User: The target is a DNA-binding transcriptional ArsR family regulator from Streptosporangiales.

Target sequence: MSLDPLDPAALRWTFLTHHARVLLEIARDPEVRIREVAADIGVTERTVQTVVNDLRDAGYLTRERIGRRNHYKLNPDLHFRHPAEAGMPVGRLIDMFSGRGRHRSP

Starting minibinder: PSPAERRRLLRELRDARRRREATESVARDMRPRIQRMLDKNGSASMIQYRRDFEVFIAEVMRLIEQDIADLEAELAA

Backbone model:
Amino acid sequence: MSLDPLDPAALRWTFLTHHARVLLEIARDPEVRIREVAADIGVTERTVQTVVNDLRDAGYLTRERIGRRNHYKLNPDLHFRHPAEAGMPVGRLIDMFSGRGRHRSP
Amino acid sequence: PSPAERRRLLRELRDARRRREATESVARDMRPRIQRMLDKNGSASMIQYRRDFEVFIAEVMRLIEQDIADLEAELAA
């Protein structure tokens, strides 16, 4: 008898899409570079840019240029779009992972 | 630890405990919602959604609890 809790066929992570991971990276550092996000998540920069565009199009973030860097502003009060998660603001996801101040201390 | 390092560790521990509270709160709120959806429509996809949700919560909690244990050990050293 074999119990393999890590068997891919038995377990799937559907909650943490690339979109969720990028949102969390931007929440941690609103001036993060696309290259840094790609490295942290383990995907290509092109993939990260596509995800950022999707998040912007859906209203979860905006981007401003401040000097030579982009600055992202999140809309954490906006809700998840999937019907199973209706009514939950994405800030609740951010609170589960990013916590304030870990890498942003002056 | 030095006084500065101790202050940093205490801040990180507080942040980790806040993450634990946030995760527990989401789980507490979502479980009745998922159950209501299962009661109305117990499809295979909804059953799988509950399983995926609980795996997700458990993995997040595992990582948070590891962080807390590590920080508490450093503070006790």

Expert: All structures and outcomes here are computed predictions, untested by experiment.

User: The first step is V26A/F56R. Binder V26 touches target M88, R92 and M96, and F56 touches target F15, L16, M96 and F97. Is this neutral for predicted binding?

Expert: No, it's highly detrimental, so the parent sequence stays. No reliable complex emerges. Shrinking one hydrophobic side chain and charging another probably undermines packing against this largely nonpolar surface.

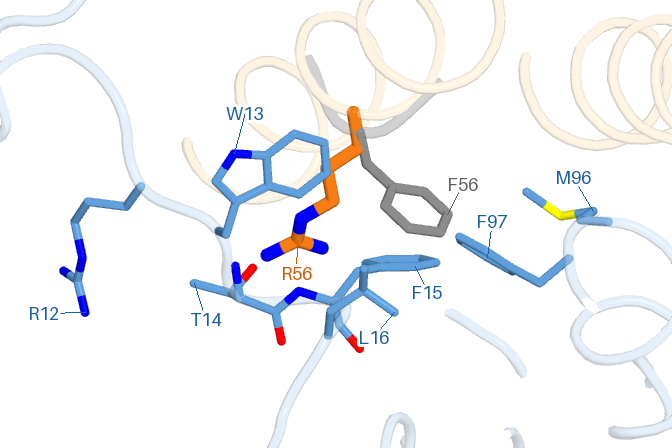
F56R overlaid on the earlier pose near target F15, L16, M96 and F97, with the old side chain gray, the new orange and target residues blue. Here and below, any dashes link polar atoms that lie close in one sampled model; some don't hold up in repeat predictions, and the text doesn't count them.

User: Binder R33 hydrogen-bonds to target A86's backbone, V60 touches target M96 and F97, and R50 has no steady partner. Is V26F/R33N/R50S/V60R expected to bind worse?

Expert: No, better, and it becomes the parent sequence. F26 adds target F80 to valine's contacts, perhaps filling that patch more fully. N33 and R60 hydrogen-bond to the target backbone at A84 and M96 respectively, while S50 stays free. No substitution can be credited alone.

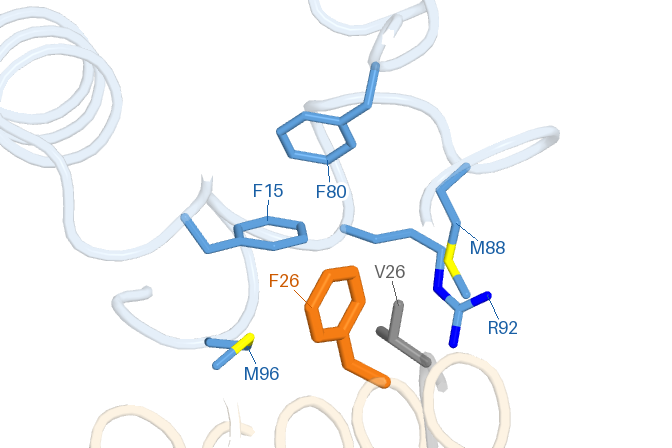
V26F among target F15, F80, M88, R92 and M96.

User: Binder M37 rests on target P83 and A84, and R60 meets target M96 and F97. What does M37A/R60V do to the modelled strength of the complex?

Expert: Nothing notable, so it isn't kept. The binder shifts, with A37 touching only target A84 and V60 only target M96. New contacts elsewhere may offset the losses.

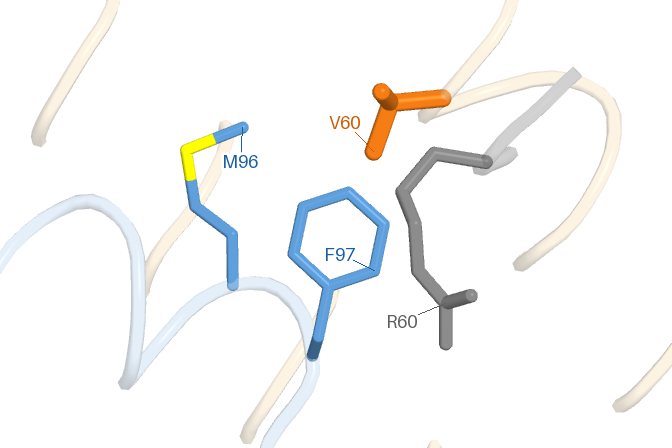
R60V beside target M96 and F97.

User: Binder M37 still covers target P83 and A84, while D52 has no stable contact. Tell me whether M37L/D52W gains or loses predicted affinity.

Expert: It gains affinity and is carried forward. L37 keeps methionine's partners, and binder W52, V55 and E59 all pick up target F15. Enclosing that aromatic ring plausibly helps.

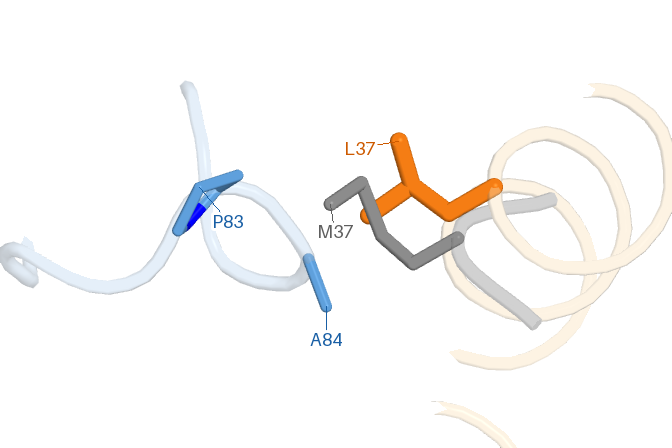
M37L beside target P83 and A84.

User: Binder T23, Q66 and L71 touch target M96, H103 and R102 respectively, and D29 meets target M88 and salt-bridges to R92. Is T23I/D29E/Q66R/L71V neutral for computed binding?

Expert: No, it's very detrimental and is dropped. The binder can't be placed reliably, so contacts don't reveal which substitution is responsible.

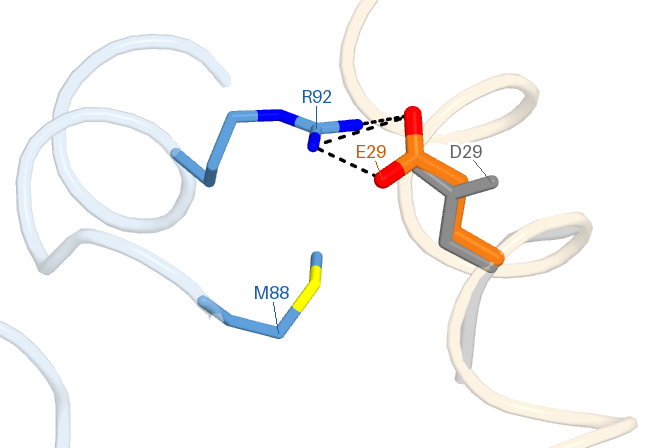
D29E with target M88 and R92.

User: Binder R60 hydrogen-bonds to target M96's backbone and leans on F97, while I64 lacks a steady partner. Is R60V/I64T predicted to bind worse?

Expert: No, better, making it the parent sequence. V60 nestles against target M96, F97 and P106, and T64 makes no lasting contact. Valine may suit these nonpolar neighbours, though R60V brings no net gain when paired with M37A.

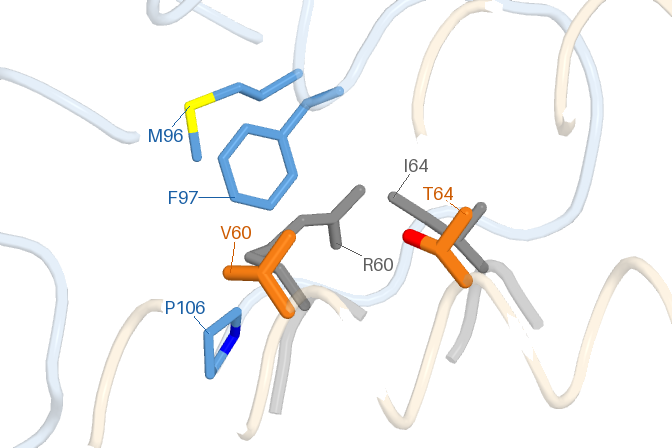
R60V/I64T with target M96, F97 and P106.

User: Binder Y49 lies against target H82, A84 and E85, hydrogen-bonding to E85, and D67 salt-bridges to target R104. What does Y49F/D67E do to the complex's predicted strength?

Expert: It weakens it greatly, and the parent sequence stands. F49 retains only target A84, and E67 just grazes target R100. Losing the hydroxyl that bonds to target E85 is a likely cause, though D67E may contribute.

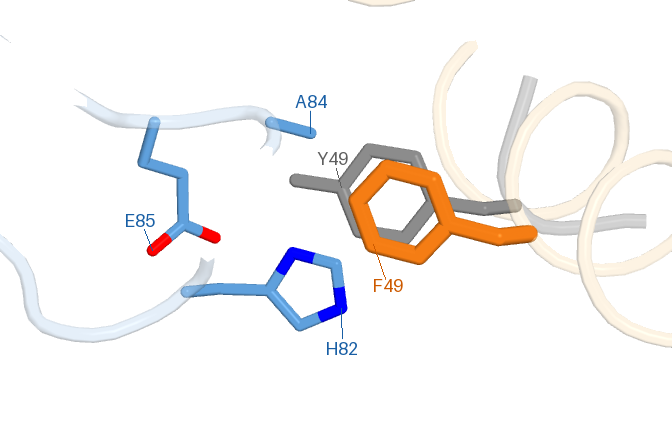
Y49F near target H82, A84 and E85.

User: Binder R19 lies along target M96, F97 and S98, hydrogen-bonding to S98's backbone, and D67 pairs with target R104. Does R19N/D67E gain or lose modelled affinity?

Expert: It loses affinity and is discarded. N19 keeps target M96 and F97 but bonds to D95's backbone, while E67 pairs with target R100. Binder F56 loses target F97 and P106, suggesting looser central packing.

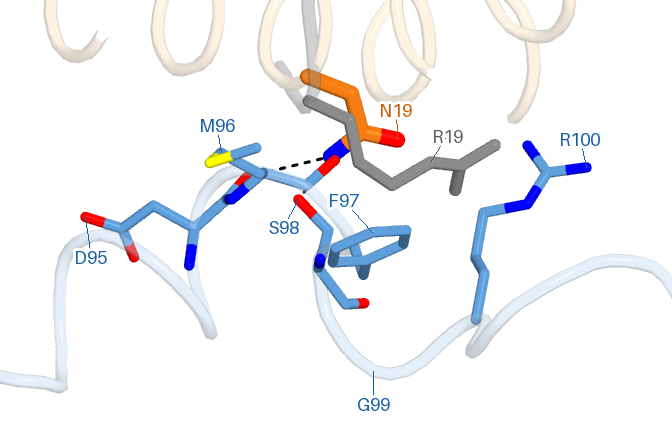
R19N beside target D95 through R100.

User: Binder F56 sits among target F15, L16, M96, F97 and P106, while I57 only brushes target M96. Is F56M/I57Y predicted to be neutral for binding?

Expert: No, it's severely detrimental and isn't kept. The binder moves, and neither new residue holds a contact. The pocket may need phenylalanine's flat ring, or the bulky tyrosine may disturb the fit.

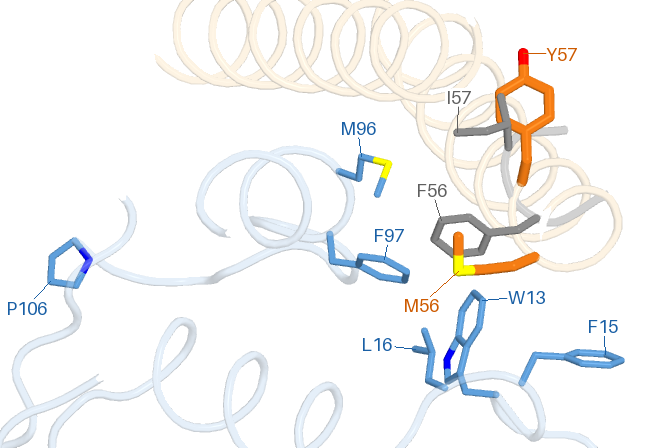
F56M/I57Y with target W13, F15, L16, M96, F97 and P106.

User: Binder R51 has no regular partner, and V55 touches target F15. Is R51E/V55A expected to bind worse?

Expert: No, better, and both substitutions are adopted. A55 still touches target F15, and E51 stays free. Elsewhere, target R100 gains a hydrogen bond with binder T64 and a salt bridge with binder D67, so the benefit may be indirect.

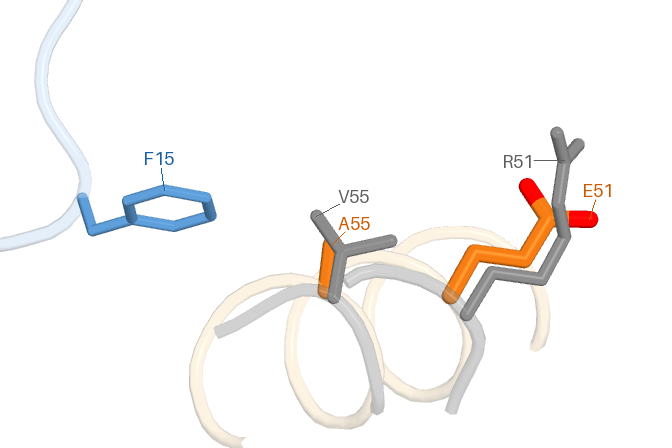
R51E/V55A with target F15.

User: Binder L37 covers target P83 and A84, and D67 bridges target R100 and R104. What does L37V/D67Y do to computed binding strength?

Expert: It weakens it sharply, so the parent sequence stays. V37 reaches only target A84, and Y67 has no steady partner. Removing the negative charge between two arginines probably hurts, as may the shorter reach at 37.

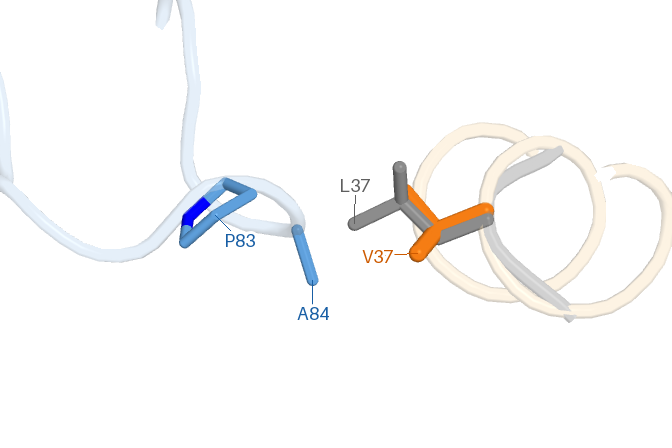
L37V near target P83 and A84, with the old binder overlaid on the new pose.

User: Binder R19 contacts target M96, F97, S98 and R100. A55 touches target F15, L63 touches target P106, and Q66 grazes target R104. Tell me whether R19Q/A55T/L63M/Q66R gains or loses predicted affinity.

Expert: It loses a great deal and is dropped. Q19 keeps target M96 and S98, and T55 keeps target F15, but M63 and R66 engage nothing steadily. Binder D67 also loses target R104, so a looser hold on the target's tail may contribute.

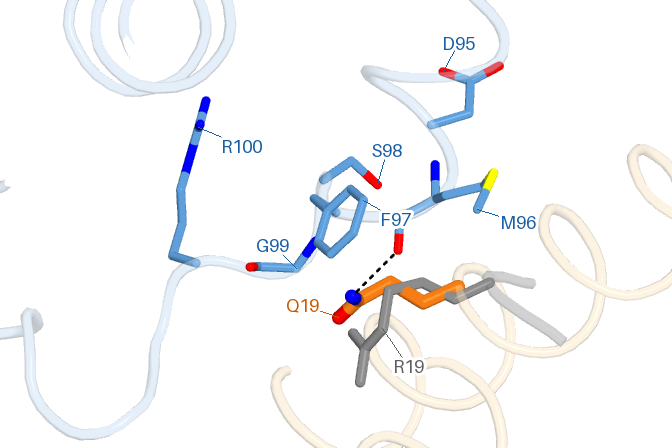
R19Q beside target D95 through R100.

User: Binder V60 touches target M96, and L63 rests on target P106. Is V60R/L63E neutral for modelled binding?

Expert: No, it's detrimental and isn't adopted. R60 bonds to target M96's backbone but sits near the similarly charged target R100. E63 pairs with that arginine, perhaps displacing binder T64 and D67, which both lose it.

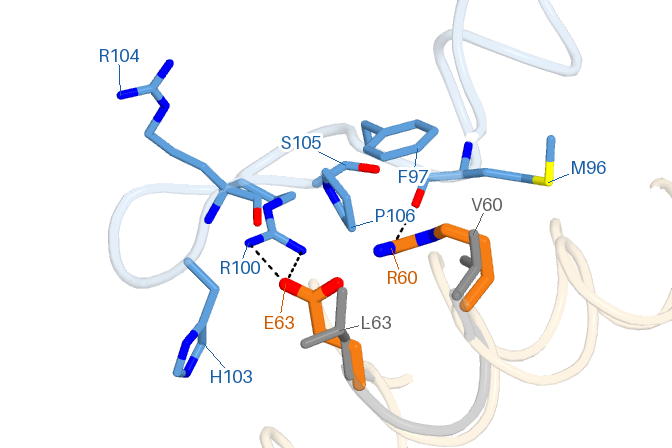
V60R/L63E with target M96, F97, R100, R104 and P106.

User: Binder Y49 holds target H82, A84 and E85, and F56 occupies the pocket around target F15 and F97. What does Y49R/F56W do to the complex's predicted strength?

Expert: It weakens it greatly, leaving the parent sequence unchanged. R49 only skims target H82, while W56 stays in the pocket, gaining target L93 and losing P106. The missing tyrosine contacts may explain this, though tryptophan's bulk could also matter.

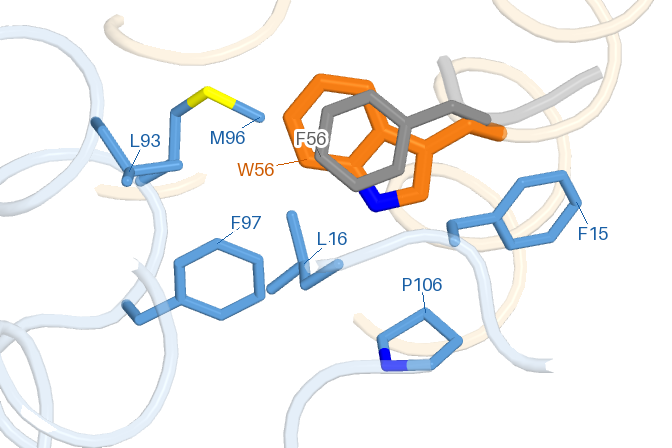
F56W among target F15, L16, L93, M96, F97 and P106.

User: Binder A55 touches target F15, and D67 pairs with target R100 and R104. Does A55V/D67Y gain or lose computed affinity?

Expert: It loses heavily and is discarded. V55 keeps target F15, while Y67 trades both salt bridges for contact with target D4. Since earlier parent sequences tolerate V55, the lost charge is the likelier cause.

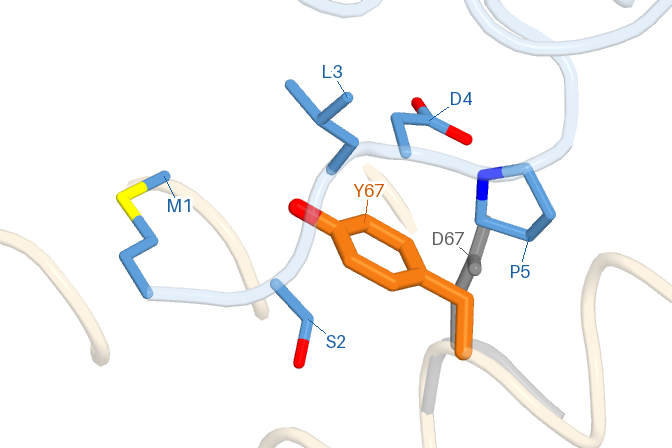
D67Y near target M1 through P5, with the old binder overlaid on the new pose.

User: Binder D29 touches target M88 and pairs with R92, and L63 meets target P106. Is D29E/L63E expected to bind worse?

Expert: Yes, worse, so it isn't kept. E29 preserves aspartate's contacts, but binder S25 loses a backbone hydrogen bond with target R92. E63 again pairs with target R100 as binder T64 loses it, suggesting competition.

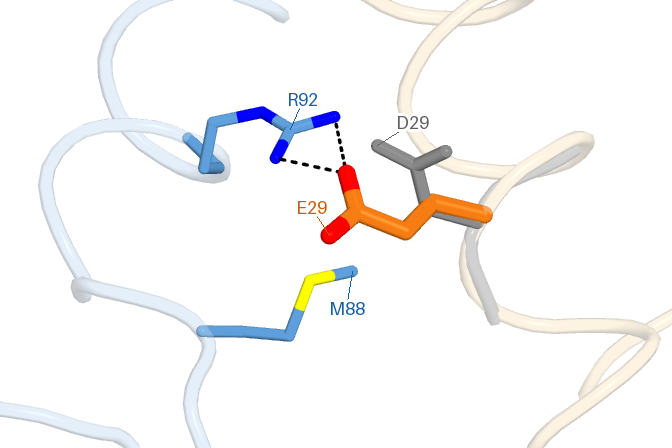
D29E beside target M88 and R92.

User: Binder M30 touches target A84, E85 and M88, with Y49 on the same target loop. F56 fills the hydrophobic pocket, and L63 meets target P106. Is M30W/Y49K/F56T/L63W neutral for predicted binding?

Expert: No, it's highly detrimental and is dropped. No dependable arrangement emerges, plausibly because two aromatic anchors vanish while two bulky tryptophans arrive.

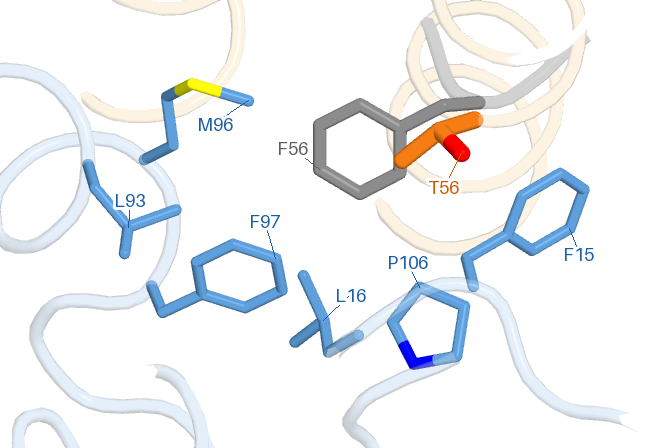
F56T overlaid on the earlier pose near target F15, L16, M96 and F97.

User: Which design is best overall?

Expert: The parent sequence reached with R51E/V55A, which is predicted to bind far better than the start. Altogether it carries V26F/R33N/M37L/R50S/R51E/D52W/V55A/I64T.

Final sequence: PSPAERRRLLRELRDARRRREATESFARDMRPNIQRLLDKNGSASMIQYSEWFEAFIAEVMRLTEQDIADLEAELAA

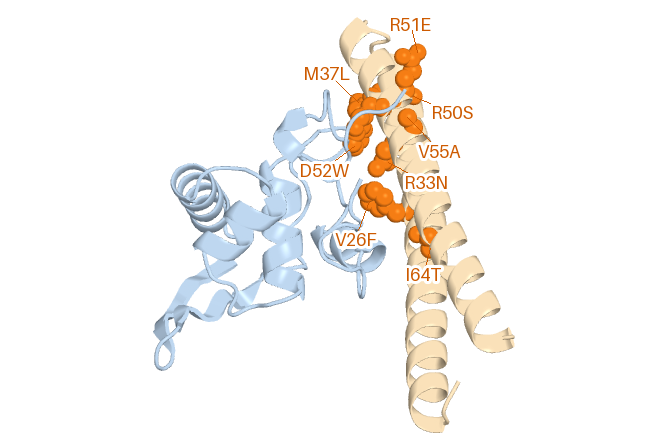
The final complex, with the target pale blue, the binder pale orange and side chains that differ from the start as orange spheres.

User: What does this target want from a binder?

Expert: The predictions favor a hydrophobic centre with polar contacts at its edges, though each position's role is inferred from combined substitutions. In the centre, they favor aromatic rings: binder F26 against target F80, M88 and M96, F56 among target F15, L16, M96 and F97, and W52 on target F15. Smaller nonpolar side chains suffice at binder 55 and 60.

Along the target's H82 to A86 loop, they favor binder M30 and L37 for packing, N33 for backbone hydrogen bonds, and Y49 with its hydroxyl on target E85. Short acidic side chains suit the target's arginines, with binder D29 at target R92 and D67 at target R100 and R104. Binder R19, L63 and T64 help hold the target's tail.

The predictions argue against replacing binder R19, Y49, F56, L63 or D67, since every variant that does so fares worse. That includes variants with seemingly conservative substitutions such as Y49F and D67E, so a hydroxyl or a side chain's length may matter as much as its general chemistry.